# Mutating a minibinder against a bacterial GGDEF domain protein

The surface this binder covers, on a bacterial GGDEF domain-containing protein, centres on a helix and its neighbouring strands. Tryptophans and aliphatic side chains give it a nonpolar middle, with arginines around the rim. All structures and binding effects here are computed, and none has been measured.

Target sequence: MSTLQQIASLEAHRAVRSGRWFSLLRIAPPGWAALDSDVEELAAVVRAHLRRTDAVLRVRDREIGVVLIETVGDDVHVAVDRLREALAARLPWLEVRIGWASVGPGQRPTWQEAWRWAGQLLVAAAAVPAAA

Starting binder, 76 residues: MITQEQHNEVSEKLRGMGDDWLENATDFDALAEEHAELFRPFMTEEEYEVHKVELAAFLRLEAEEYRAELAEEEAQ

The two are predicted to dock like this:
């Protein structure tokens, strides 16, 4: 079980017990264009713009996974917009996609479902250019 | 990009499609076409065609990783 899976599983258990929500982000440059050093810089920028309690991890070859603690709905949009602004300012040469999904204390989605849905939204983001 | 309402709509439709493909799908171009329809209202024709190709590759990778993890768990 990967480190991201362990964190997401623990947070899902906490969500059930506490009645709180969390969100999963998947962040990646287009796979055909990214260098390993670009992914390292991407992770550093993301880490610098999130709270200490949020998790930021490199997953797969060229993807960053994020666990946003107690963050859902409009708060996720604020965090994503802030990350996009920071990435555009700090890494203007790097095209970056973001997909996300939220996990609540209820039965659905499971964190595994949310992770996969965030992935499909990540892919869809690459097909639709960012709005100015 | 996608509004929160659009995000929720896609998520609900993804839930309805289920996870059987993770273990069983073999034709990822057909699978991608099925899933890509959920995003068509947010895309031009050109964007949609690109999305189908990239989604097929993504879904294949997701399934391969799932099957590798399943095989590893069964070996332990």
């Amino acid at each position: 079980m990967s480190t991201l899976q362990q964190i997401a599983s623990l947070e899902a258990h906490r969500a059930v017990r506490s009645g709180r929500w969390f969100s999963l982000l998947r962040i990646a440059p287009p796979g055909w264009a990214a260098l390993d050093s670009d992914v390292e810089e991407l992770a550093a920028v993301v880490r610098a713009h999130l709270r200490r309690t949020d998790a930021v991890l490199r997953v797969r070859d060229r993807e960053i996974g994020v666990v946003l603690i107690e963050t859902v709905g409009d708060d996720v949009h604020v965090a994503v917009d802030r990350l996009r602004e920071a990435l555009a300012a700090r890494l203007p040469w790097l095209e970056v996609r973001i997909g996300w999904a939220s996990v609540g204390p209820g039965q659905r989605p499971t964190w595994q479902e949310a992770w996969r849905w965030a992935g499909q939204l990540l892919v869809a983001a690459a097909a639709v250019p960012a709005a100015a | 990009m996608i509004t929160q309402e659009q995000h929720n709509e896609v998520s609900e439709k993804l839930r309805g499609m289920g996870d059987d493909w993770l273990e069983n799908a073999t034709d990822f171009d057909a699978l991608a076409e099925e899933h890509a329809e959920l995003f068509r209202p947010f895309m031009t024709e050109e964007e949609y065609e690109v999305h189908k190709v990239e989604l097929a590759a993504f879904l294949r990778l997701e399934a391969e990783e799932y099957r590798a993890e399943l095989a590893e768990e069964e070996a332990q």

The binder's first helix lies against target W100 and W117, its third meets Q120, L121 and A124, and its fourth runs past V123 toward R26 and R60. Every mutation is in the binder, and each mutant is built from and compared with the incumbent, the best design so far.

## M1→L

Does leucine in place of the N-terminal methionine matter? Computed binding is essentially unchanged, and methionine stays. It only grazes target R84, V128, P129 and A130, while leucine grazes just R84, so little seems to be at stake.

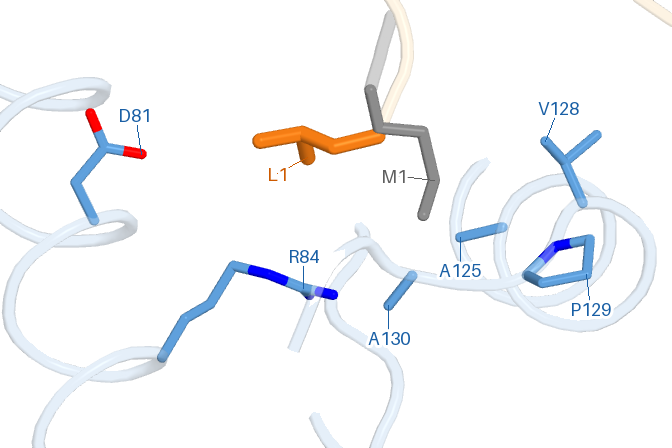
M1→L near target R84 and V128, with the old side chain gray, the new one orange and target residues blue. Each close-up shows one of several predicted models, with close polar atoms joined by dashes; the text goes by what most predictions agree on, which may be fewer bonds.

## F39→L

Can leucine replace the phenylalanine in the third helix? The mutation is predicted to diminish binding and is dropped. The ring rests against target Q120, L121 and A124, whereas leucine reaches only A124. Being hydrophobic is apparently insufficient without the ring's breadth.

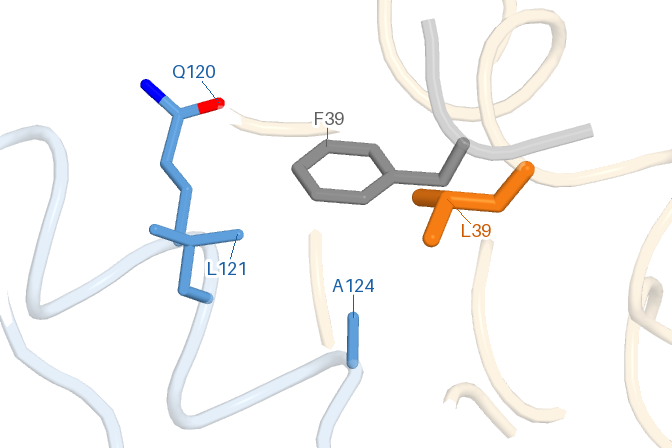
F39→L beside target Q120, L121 and A124.

## M1→G

What if the first residue has no side chain? Computed binding goes up, and this mutant becomes the incumbent. Methionine's glancing contacts give way to a backbone-to-backbone hydrogen bond with target V128, perhaps allowed by glycine's flexibility. Elsewhere, binder E69 gains a hydrogen bond to target Q5.

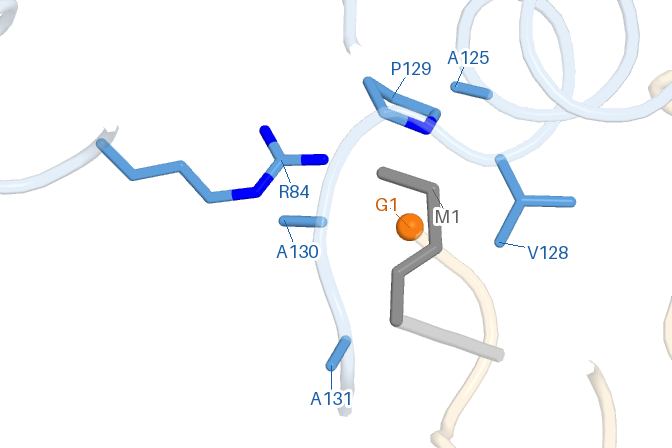
M1→G near target V128, P129 and A130.

## D19→E

What comes of lengthening an acidic loop residue by one carbon? The calculation favors it, and E19 joins G1 in the incumbent. Either acid forms a salt bridge with target R116 and sits near the like-charged E113, but glutamate also nestles against both. That added contact may explain the gain, which comes although binder F58 loses target R26 and binder E69 loses target Q5.

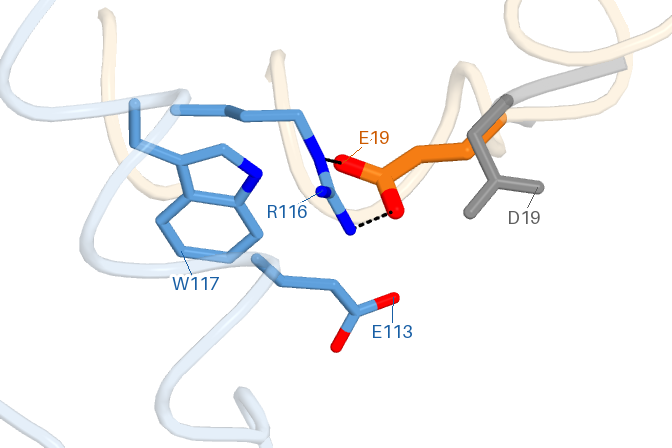
D19→E beside target E113 and R116.

## F58→H

How does histidine compare with phenylalanine in the fourth helix? Predicted binding holds level, so the incumbent stands. The smaller, more polar ring keeps target G119 and V123 but gives up Q120, which binder L59 now touches, possibly in compensation.

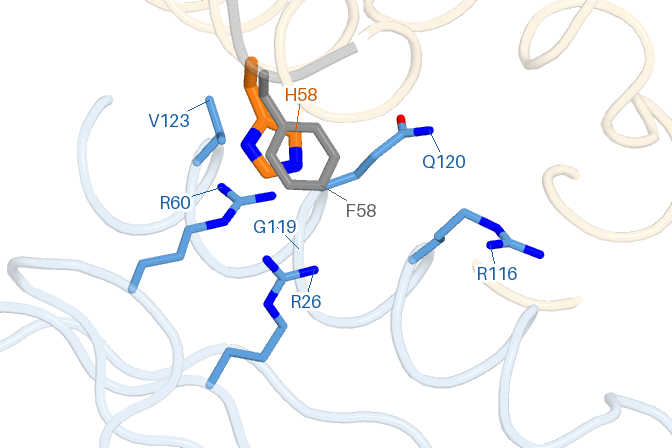
F58→H beside target G119, Q120 and V123.

## H7→F

And the opposite exchange, in the first helix? This one is disfavored by the calculation, and H7 stays. Both rings lie against target W100 and L121, but only histidine can hydrogen-bond to the W100 backbone. Losing that bond is a likely cause, though the bond from binder G1 to target V128 also disappears.

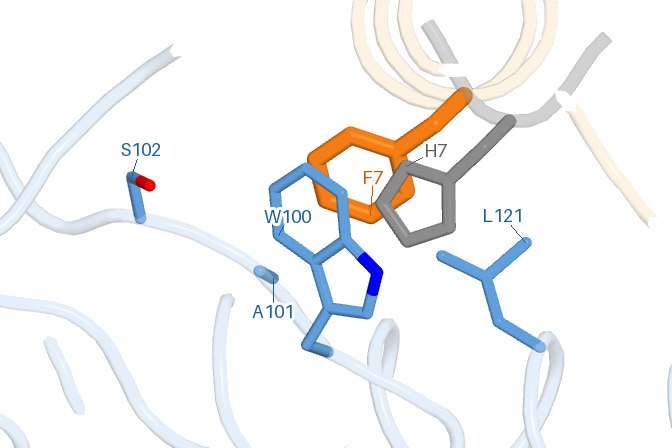
H7→F beside target W100 and L121.

## F39→H

Would histidine's ring serve at position 39? Computed binding goes down sharply, and F39 is retained. Like leucine, histidine keeps target A124 while losing Q120 and L121. Its polarity may make it poorer still in this largely nonpolar spot. Binder G1 and E47 also lose contacts around target V128.

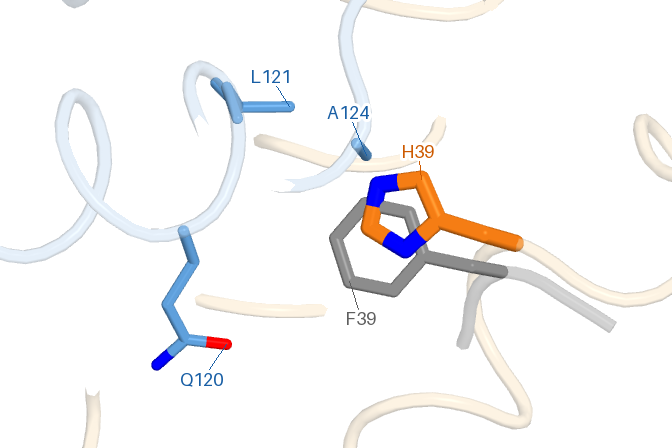
F39→H beside target Q120, L121 and A124.

## F58→L

What does leucine do at position 58? It is predicted to diminish binding and is not kept. It touches target G119, Q120 and V123 just as phenylalanine does, so the local contacts do not explain the result. Since histidine is tolerated, a flat ring may fit best, although a backbone hydrogen bond between binder G1 and target P129 is lost too.

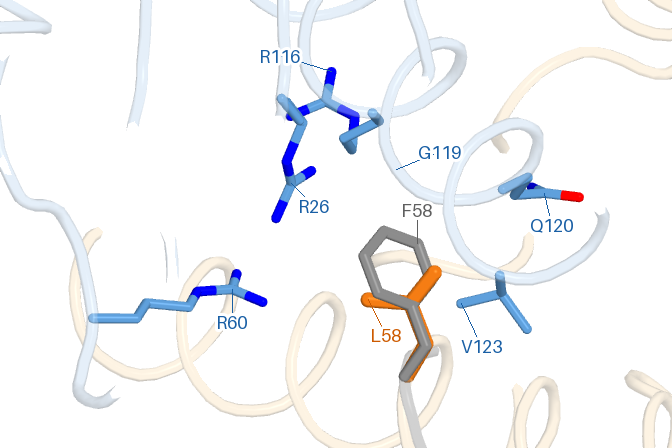
F58→L beside target G119, Q120 and V123.

## R15→V

What follows when a first-helix arginine becomes valine? Computed binding goes down, leaving the incumbent in place. Valine still touches target W117 but cannot supply arginine's hydrogen bond to the backbone of target R108. That bond seems to outweigh any repulsion between the arginines.

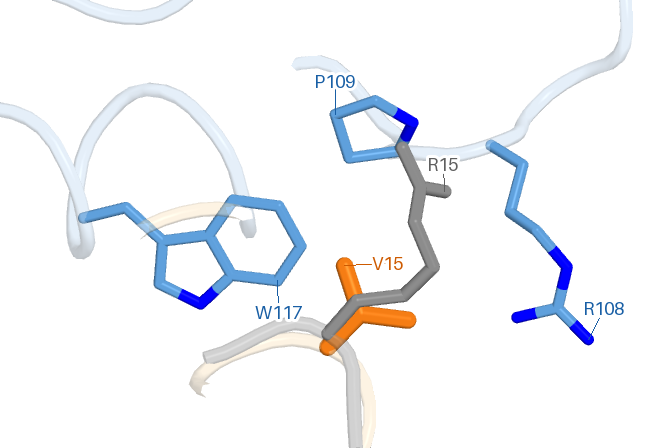
R15→V beside target R108 and W117.

## F39→L and L55→I

How does leucine at 39 fare alongside isoleucine at 55? The calculation strongly disfavors the pair, and neither is kept. Position 39 again loses target Q120 and L121, while I55 keeps target Q120 and adds V123. Binder R15 also loses its bond to the target R108 backbone. The earlier F39→L mutant suggests part of the cause, but the share of L55→I is unknown.

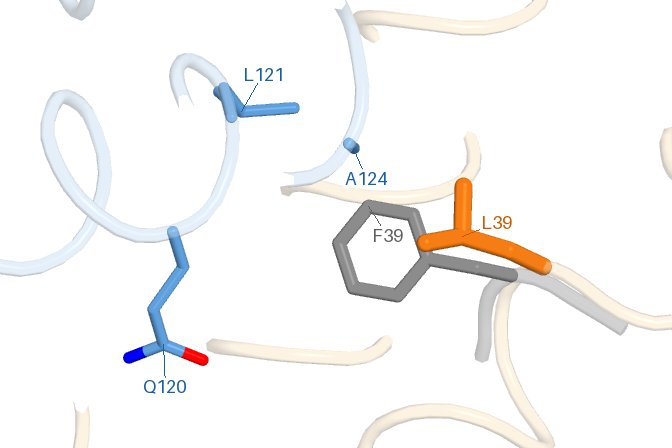
F39→L, from the double mutant, beside target Q120, L121 and A124.

## E54→S

Does trading a fourth-helix glutamate for serine register? Predicted binding hardly moves, and E54 stays. Either side chain only skims target V123, and a new hydrogen bond from binder H35 to target Q120 brings no evident benefit.

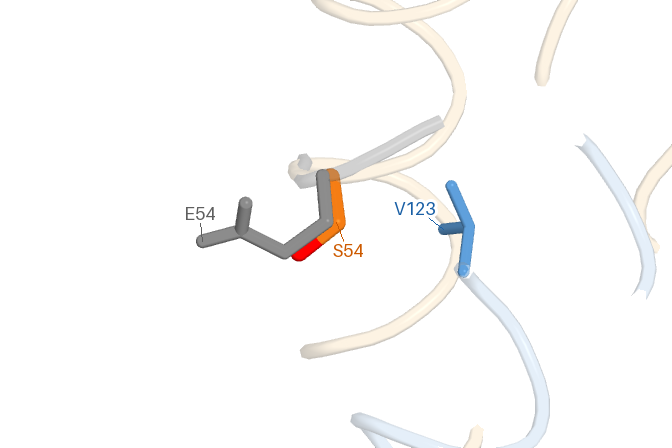
E54→S near target V123.

## N8→D and F58→H

What happens when aspartate at 8 accompanies histidine at 58? Together they are predicted to boost binding, and both enter the incumbent. Where N8 merely brushes target W100, D8 settles against it and hydrogen-bonds to target H77. H58 keeps phenylalanine's contacts with target G119, Q120 and V123.

The N-terminus shifts too: binder G1 gives up its backbone bonds to target V128 and P129, and binder I2 makes one with target A124. Because F58→H alone is neutral on the same incumbent, the gain probably comes from N8→D or from the combination.

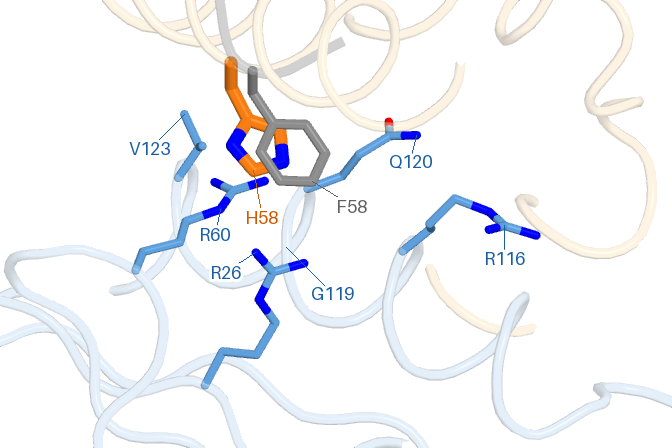
F58→H, from the double mutant, beside target G119, Q120 and V123.

## L61→I

Does moving the branch point of the side chain at 61 matter? The calculation finds little difference, so L61 remains. Leucine leans on target R60, while isoleucine scarcely reaches it.

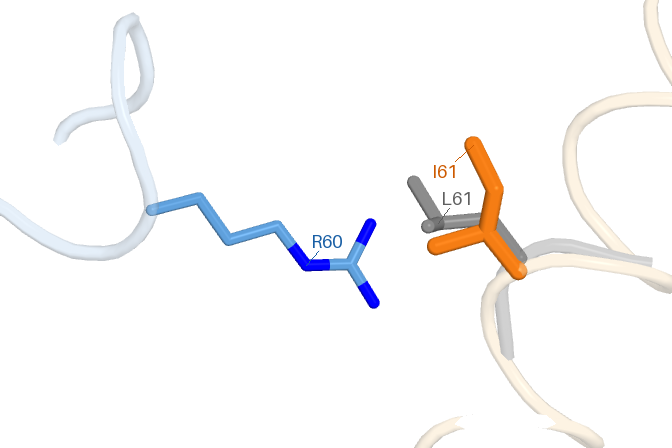
L61→I near target R60.

## L61→A

What about cutting that side chain back to alanine? Computed binding is again about the same, and the incumbent is unchanged. Alanine has no lasting contact with the target, which suggests that leucine's contact with target R60 contributes little.

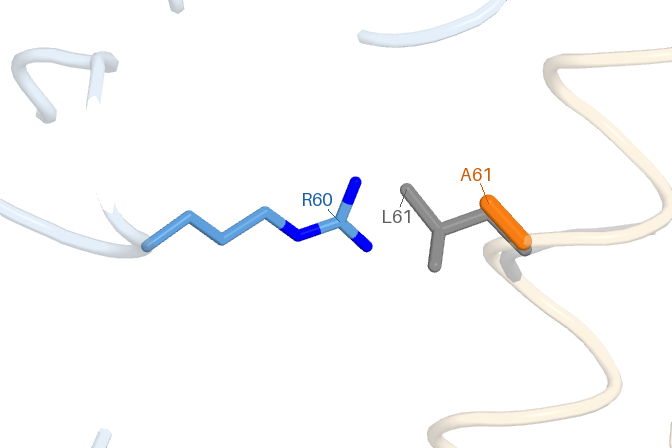
L61→A near target R60.

## M43→F

How does an aromatic ring do in place of this loop methionine? It leaves predicted binding level and is not adopted. Both residues touch target A124, so the extra bulk finds no new partner, while binder F39 loses touch with target Q120.

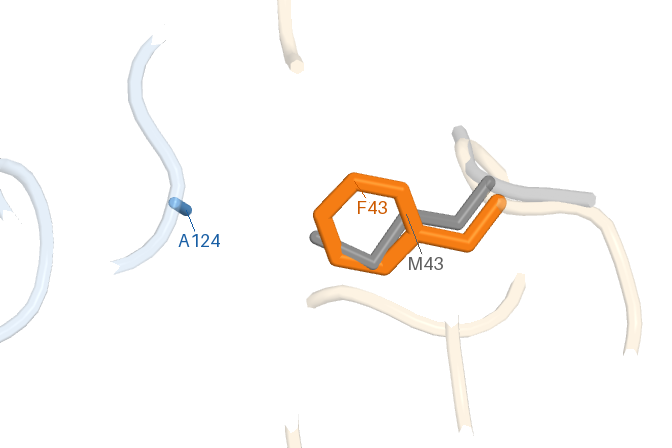
M43→F beside target A124.

## E19→D and H58→F

What if positions 19 and 58 return to their starting residues? Computed binding goes far down, and the incumbent stands. D19 keeps the salt bridge to target R116 but no longer lies snugly against it. F58 retains histidine's contacts and adds target R26. The earlier single mutants point toward position 19, but neither mutation is isolated here, and the contacts do not explain so large a drop.

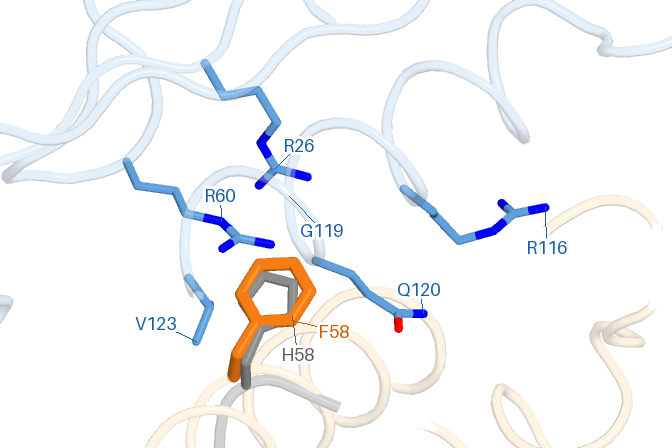
H58→F, from the double mutant, beside target R26, G119, Q120 and V123.

## The resulting design

The best design carries M1→G, N8→D, D19→E and F58→H. The calculation favors it over the start by a wide margin and models its interface with confidence.

Final sequence: GITQEQHDEVSEKLRGMGEDWLENATDFDALAEEHAELFRPFMTEEEYEVHKVELAAHLRLEAEEYRAELAEEEAQ

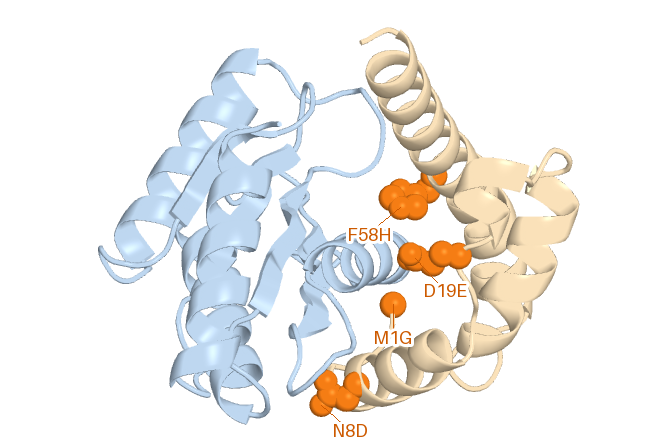
The whole final complex, with the target pale blue, the binder pale orange and side chains that differ from the start as orange spheres.

## What this target wants

The predictions favor a broad nonpolar ring at binder position 39, covering target Q120, L121 and A124. Along the first helix, they favor side chains that combine close contact with hydrogen bonding: binder H7 to the target W100 backbone, binder R15 to the target R108 backbone, and probably binder D8 to target H77. They also prefer glutamate at 19, reaching target R116, a flat ring at 58, and glycine at the N-terminus.

Binder E62 and E65 form salt bridges with the target's rim arginines, though their importance is untested, while positions 43, 54 and 61 tolerate the replacements tried. The changes to avoid, as computed, are leucine or histidine at 39, leucine at 58, the shorter acid at 19, and nonpolar replacements that remove the hydrogen bonds at 7 and 15.